# Pairing a minibinder with a strand of a DUF5131 protein

An exposed β-strand poses a two-part chemical problem. Its backbone amides and carbonyls need hydrogen-bond partners in the right register, while the surfaces on either side need side chains that can replace water. The site on this DUF5131 family protein from *Helicobacter trogontum* offers such a strand, flanked by tryptophans, aliphatic groups and a few charges. All structures and binding outcomes described here come from computation, not measurement.

Target sequence: MFNEIPTNVWLGTTIESHRVKDRIELIRDLKANVKWLSCEPLISDLGELDLSGIDWIVAGGESGARARPMQKEWVLKIKKQCKEQNVAFFFKQWGAYGEDGIKRSKKENSAKLDGEIYQEYPQKIHAFILGKLKSRYLNE

Starting 67-residue binder: MSRRDDALAVVLERASPRTAREVRRLARELGLRRRPNWLAEVIRLAAEIAERYGEPPLLVKIAPPPR

Predicted starting complex, target first:
């Protein structure tokens, strides 16, 4: 049976749309150092979220020729709830469709939300580990 | 009335190729996917390999479990 999740594992699940919001319950009550939600790609408004037991949310738009646009209001609603519920919020990228809805390379569309970068990590991590994560996931 | 439509998977988000390959190889050799607690055993195996290779914390995602 599942006793403990190793401390070097951050346990998450993918919540791409409102249809799969109940996936949070797969991990909410598990004992893990960090529990997180991957809203990548974010393809619908997730509405109201109960983030109890969750430490981190990563949100990002879809890339590639068949990408679906991500609406800014969906992202802002998640960001607001993260702030209200004390959850680290990480906006990864717009993807193929920018903040203005224009299709460009994901690099050109950037990761700026209202001109700013919001890329927080859970408060529980050591600075050394944070440096390794940034090099592994964001800029490489 | 089967609920087998819920695929269960463990995804090693951005693990190094070395770690991902070794986890797959050993999970297969040890028959972990045939065990009732396979999810926990695969996650523990992945954590041990990642630690051995000095990697940062492993980002693991799971799908809905079987019923």

In the starting model, the binder's second strand, Leu58 to Ile62, pairs with the target backbone from Asn8 to Thr13. Its second helix lies against the target's N-terminal segment, and the loop before the strand meets a target helix around Lys132. Every mutation is in the binder, and each variant is built on and compared with the reference, the best design up to that point.

## The tryptophan face and the binder's N-terminal region

The first variant combines E13D, P56V and L59A. Binder Glu13 lies against target Trp36 and near the like-charged Glu40. Pro56 touches the target's Lys132, Leu133 and Arg136, and Leu59 sits on its Trp10, Trp36 and Trp56. The combination is predicted to weaken binding greatly, and no reliable pose emerges. Alanine probably leaves the indole rings poorly covered, though the other mutations may contribute.

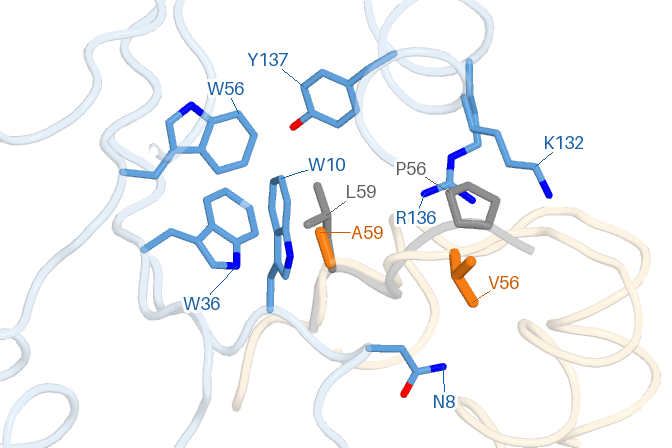
L59A and P56V near target Trp10, Trp36, Trp56 and Lys132, with old side chains gray, new ones orange and target residues blue. Dashes in these pictures mark polar contacts in a single prediction; the text counts only contacts that most of the models share.

Next come M1L, R3E and A40L. Binder Met1 and Arg3 have no persistent partners, while Ala40 touches target Phe2. This variant is predicted to strengthen binding substantially and becomes the reference. Leu1 reaches target Leu30, Leu40 grazes target Ile5, and Glu3 stays free. Binder Arg44 and Pro57 also gain contacts, with target Pro6 and Asn8 respectively. Extra nonpolar burial is a plausible cause, but no single mutation can take the credit.

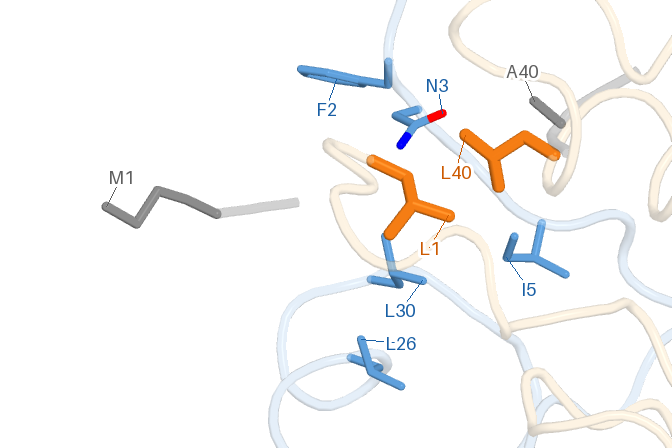
A40L and M1L, with target Phe2, Ile5, Leu26 and Leu30.

T19V changes a threonine in the binder's first helix that has no regular contact with the target. Predicted binding is essentially unchanged, and the mutation is not kept. Valine makes no contact either, so exchanging a hydroxyl for a methyl probably matters little here.

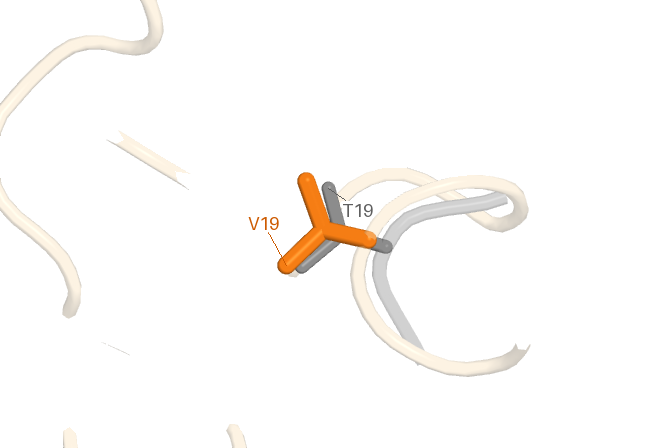
T19V, with no target residue close enough to draw.

R14G, P56I and L59I arrive together. Binder Arg14 touches target Tyr137 near the like-charged Lys92, Pro56 meets the Lys132 helix, and Leu59 covers the tryptophans and now Tyr137. The set is predicted to weaken binding. Gly14 has no partner, Ile56 touches target Asn8 and Lys132, and Ile59 keeps Trp10 and Trp36 but loses Trp56 and Tyr137. Binder Val60 and Lys61 gain hydrogen bonds, which may not repay the lost aromatic packing.

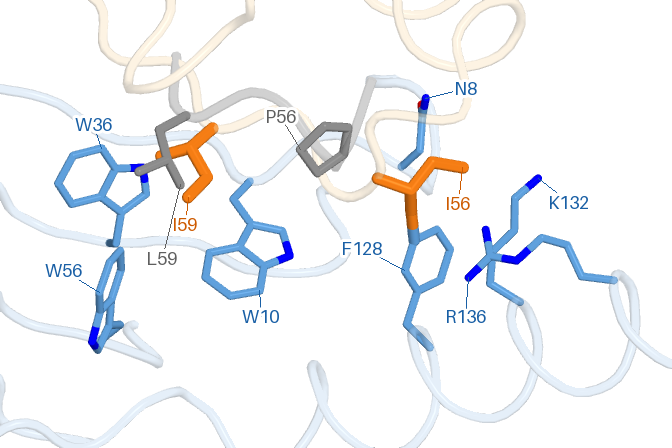
L59I and P56I, with target Asn8, Trp10, Trp36, Trp56 and Lys132.

## The second helix and the paired strand

Another variant carries R44G, P57Y and L58N. Arg44 rests on target Pro6, Pro57 nestles among the target's Asn8, Trp10, Ile129 and Leu133, and the Leu58 backbone bonds to target Asn8 and Trp10. A large loss of binding is predicted, with no dependable pose. Glycine may destabilize the helix and asparagine is a poor strand former, but their effects cannot be separated from that of the tyrosine.

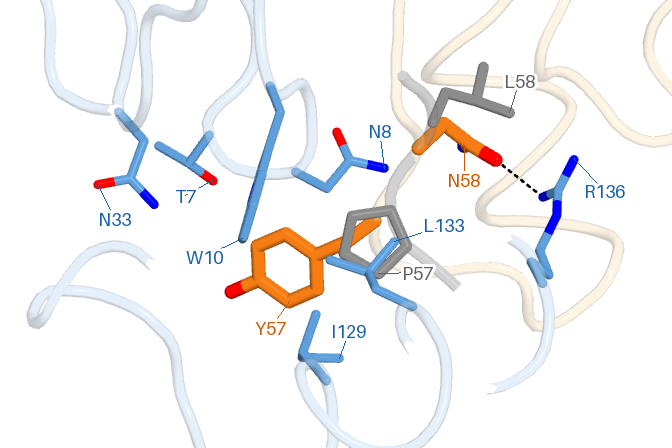
L58N and P57Y, with target Asn8, Trp10, Ile129 and Leu133.

I43Y replaces the helix residue that presses against target Val9. On its own, it is predicted to weaken binding severely. The binder can no longer be placed with confidence, which suggests that a space suited to isoleucine cannot take a long ring tipped with a hydroxyl.

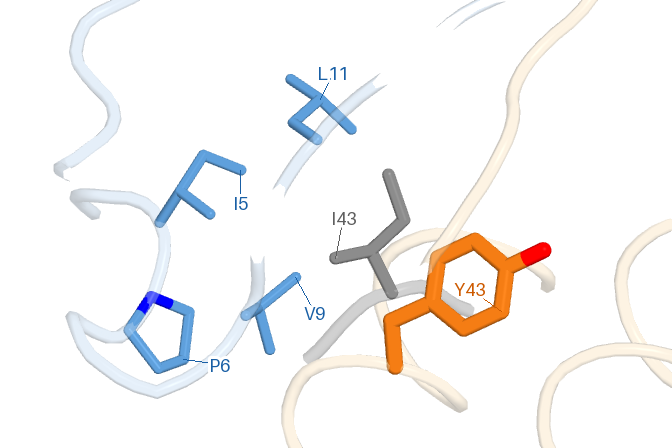
I43Y beside target Ile5, Pro6, Val9 and Leu11.

With A15E, K61L and R67H, the main contacts at stake belong to Lys61, which lies along the target's Gly12, Thr13, Trp36 and Ser38 and hydrogen-bonds to its Thr14. Ala15 brushes target Arg136, and Arg67 is free. Predicted binding weakens sharply. Leu61 keeps the packing but cannot make the hydrogen bond, while Glu15 and His67 find no partners and binder Arg14 leaves target Tyr137. The missing lysine amine is a reasonable suspect, though it is not tested alone.

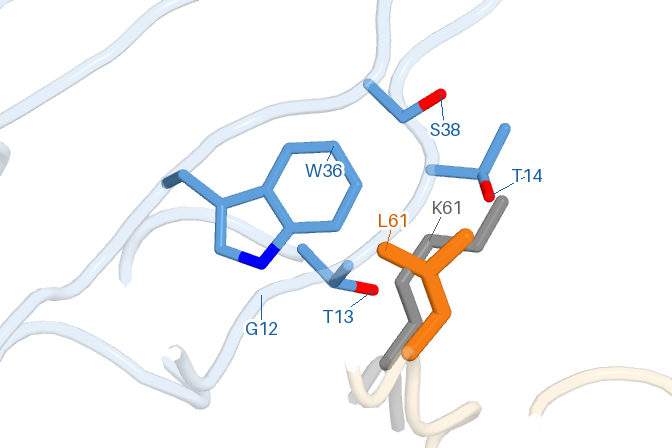
K61L, with target Gly12, Thr13, Thr14, Trp36 and Ser38.

L1V, L58G and K61R alter the contact with target Leu30, the start of the strand pairing and the lysine that bonds to target Thr14. Together they are predicted to weaken binding greatly, leaving no trustworthy pose. Glycine retains the backbone groups needed for pairing, but its flexibility may make the strand harder to hold in place.

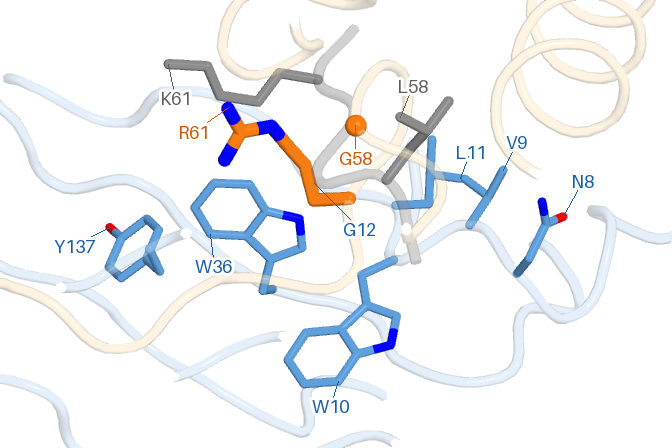
K61R and L58G, with the variant laid onto the earlier design's pose near target Asn8, Trp10, Gly12 and Trp36.

K61R appears again with E55L and P56F. Binder Glu55 forms a salt bridge with target Arg136, and Pro56 rests on the same stretch of the target. The prediction is for much weaker binding, again without a settled pose. Leucine cannot form the salt bridge, and phenylalanine frees a backbone that proline restrained. Arginine at 61 could also be too bulky, but it never appears alone.

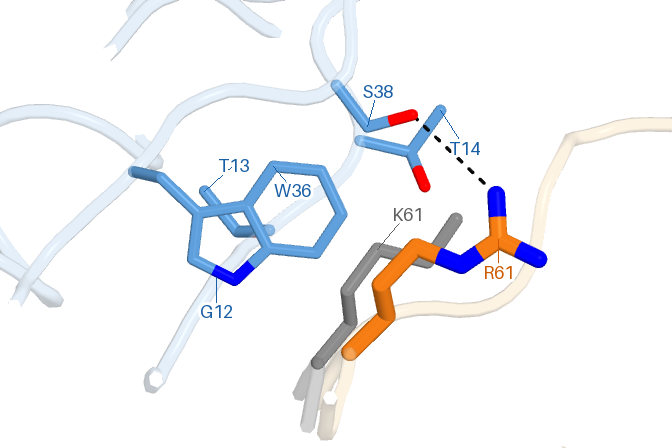
K61R, with target Gly12, Thr13, Thr14, Trp36 and Ser38.

## The N-terminal leucine and the strand's flanks

L1I swaps the binder residue touching target Leu30 for its isomer. This is predicted to weaken binding. Ile1 makes no lasting contact, so shape seems to count as well as hydrophobicity, with branching near the backbone perhaps spoiling the reach.

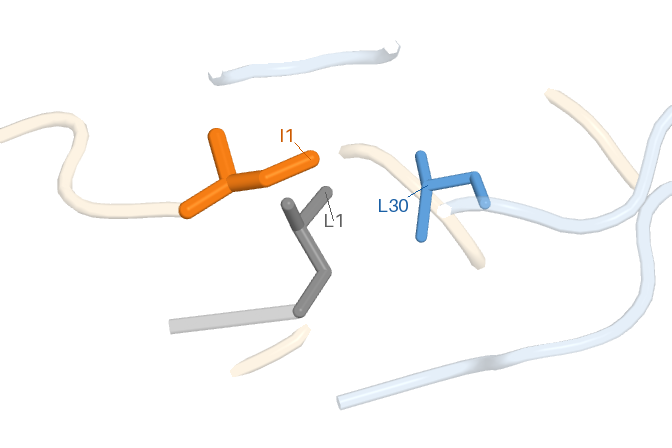
L1I and target Leu30, with the old binder laid onto the new pose.

L1Q, R44E and L58F change residues that meet target Leu30, target Pro6 and the target strand's backbone, respectively. Binding is predicted to weaken markedly, and the pose is uncertain. Glutamine is a poor partner for leucine, glutamate brings negative charge toward target Glu4, and phenylalanine may crowd the strand. Any of these could be responsible.

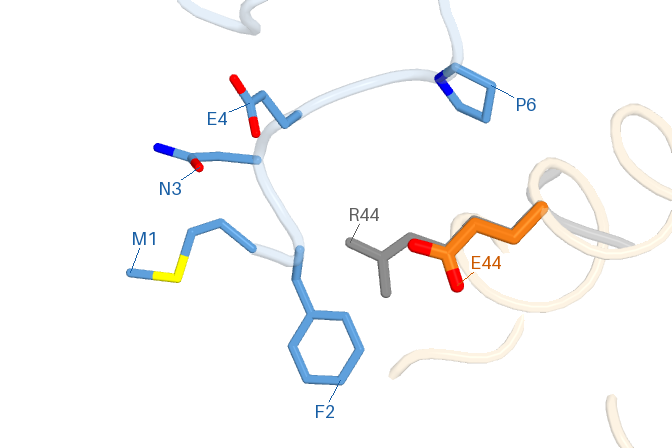
R44E near target Phe2, Asn3, Glu4 and Pro6.

L59Y puts an aromatic ring in place of the leucine that contacts target Trp10, Trp36, Trp56 and Tyr137. This single mutation is predicted to weaken binding greatly. Tyr59 still touches the tryptophans, and binder Pro57 gains target Phe128, but both position 59 and binder Arg14 lose Tyr137. The contacts explain the size of the loss only partly; the rigid ring may simply fit less well.

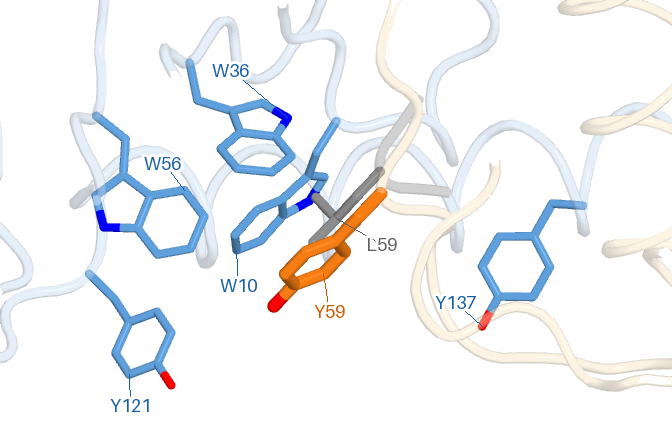
L59Y among target Trp10, Trp36, Trp56, Tyr121 and Tyr137.

P64Q changes the proline just beyond the strand, which lies against target Arg23. A steep drop in binding is predicted. The binder shifts, Gln64 only skims target Leu26, and binder Leu8 and Arg14 lose target Leu26 and Tyr137 respectively. Proline probably supplies both a compact packing surface and a fixed exit from the strand.

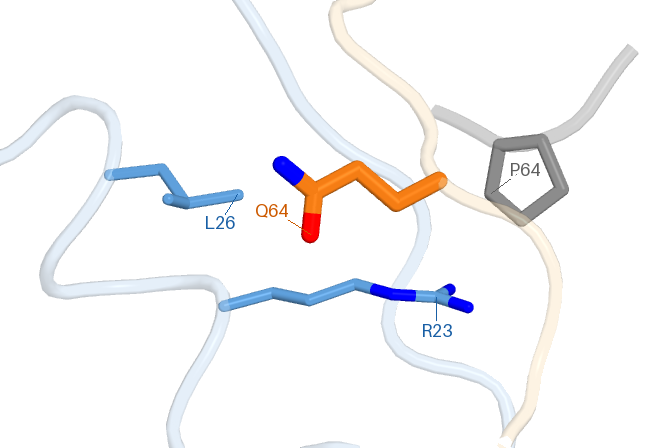
P64Q, with target Arg23 and Leu26.

## The entry loop and the strand beyond it

N37G, E51A and P56T affect an asparagine with no steady partner, a glutamate at the fringe of target Asn8, and the proline against the Lys132 helix. Predicted binding stays about level, so the reference stands. Gly37 remains free, Ala51 still brushes Asn8, and Thr56 lightly touches the target's Asn8, Ile129, Lys132 and Arg136. Binder Pro57 loses Asn8. The mutations could each be neutral or could offset one another.

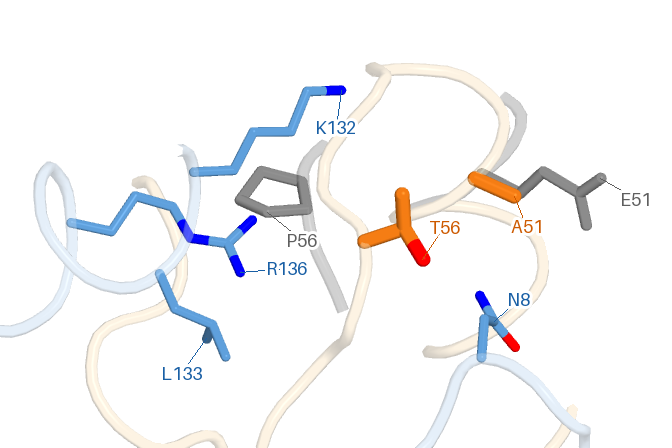
P56T and E51A, with target Asn8, Lys132, Leu133 and Arg136.

L58T, V60I and I62S all fall on residues whose backbones pair with the target strand. Val60 also touches target Val9, and Ile62 touches target Leu11. They are predicted to weaken binding drastically, and no convincing pose is found. Threonine and serine make this face more polar, probably removing packing that supports the backbone bonds, while the effect of Ile60 is unresolved.

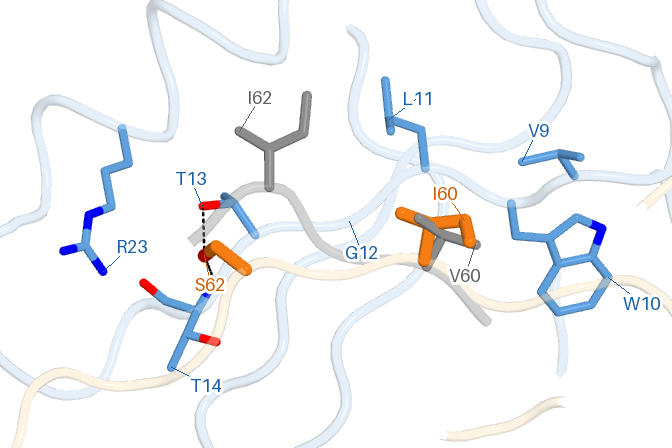
V60I and I62S along the target strand from Val9 to Thr14, with Arg23.

P56T is then made alone, replacing the proline that touches target Lys132, Leu133 and Arg136. It is predicted to strengthen binding, and this variant becomes the reference. Thr56 keeps only Lys132 and binder Pro57 loses target Asn8, so the contacts do not explain the gain. A small polar residue may suit this charged rim. The result also suggests that N37G, E51A or both masked a benefit earlier.

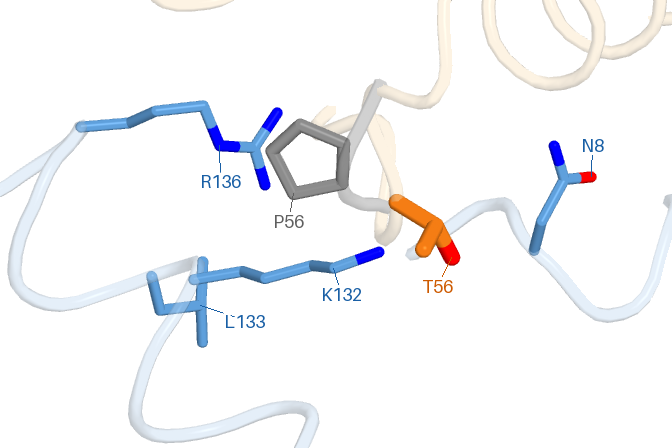
P56T, with target Asn8, Lys132, Leu133 and Arg136.

S2T, I49V and L59I combine two positions that lack steady target contacts with the leucine on the tryptophans. The variant is predicted to weaken binding and is set aside. Thr2 and Val49 stay out of contact, while Ile59 trades target Trp56 for Tyr137. The strand gains some contacts, but binder Lys61 loses its bond to target Thr14. Both variants carrying Ile59 lose Trp56, hinting that leucine has the better reach, although neither isolates the mutation.

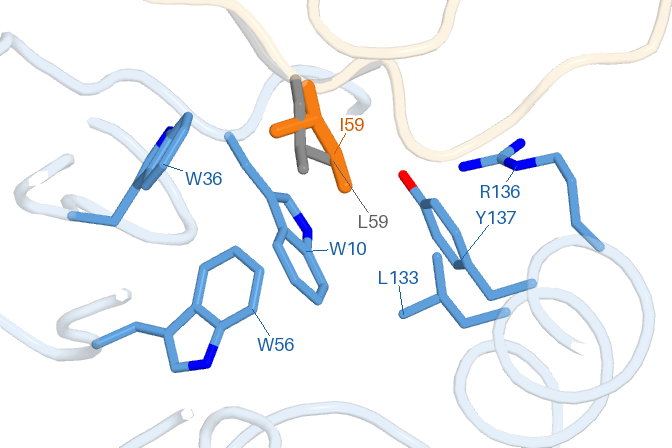
L59I, with target Trp10, Trp36, Trp56 and Tyr137.

## The whole interface

The best design carries M1L, R3E, A40L and P56T. It is predicted to bind much more strongly than the starting binder, with a confidently modelled interface in which Leu40 meets target Phe2.

Final sequence: LSERDDALAVVLERASPRTAREVRRLARELGLRRRPNWLLEVIRLAAEIAERYGETPLLVKIAPPPR

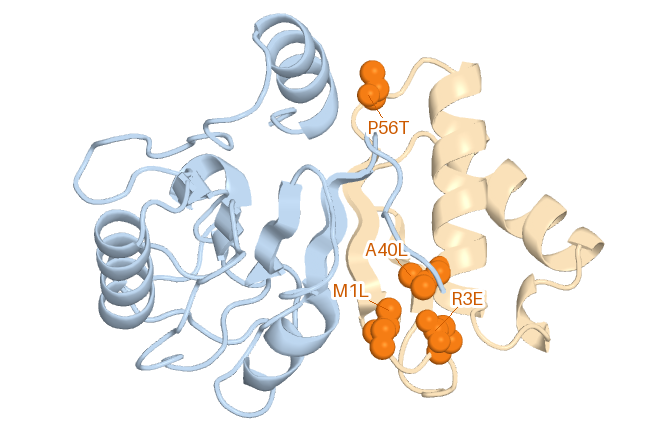
The final complex, with the target pale blue, the binder pale orange and side chains that differ from the start as orange spheres.

The predictions favor a binder that keeps its strand pairing through nonpolar Leu58, Val60 and Ile62. On the other face of that strand, they favor leucine at 59 over the target's tryptophans and, less certainly, lysine at 61 for its bond to target Thr14. Compact side chains suit the flanks: isoleucine at 43 against target Val9, proline at 64 against target Arg23, and threonine at 56 beside target Lys132. Leucine does better than isoleucine at position 1, although its contact with target Leu30 does not persist in the final model, and Leu40 is supported only as part of a group.

The clearest things to avoid are tyrosine at 43 or 59 and glutamine at 64. Variants that put glycine or polar residues into the pairing positions also fare badly in the predictions, though always alongside other mutations.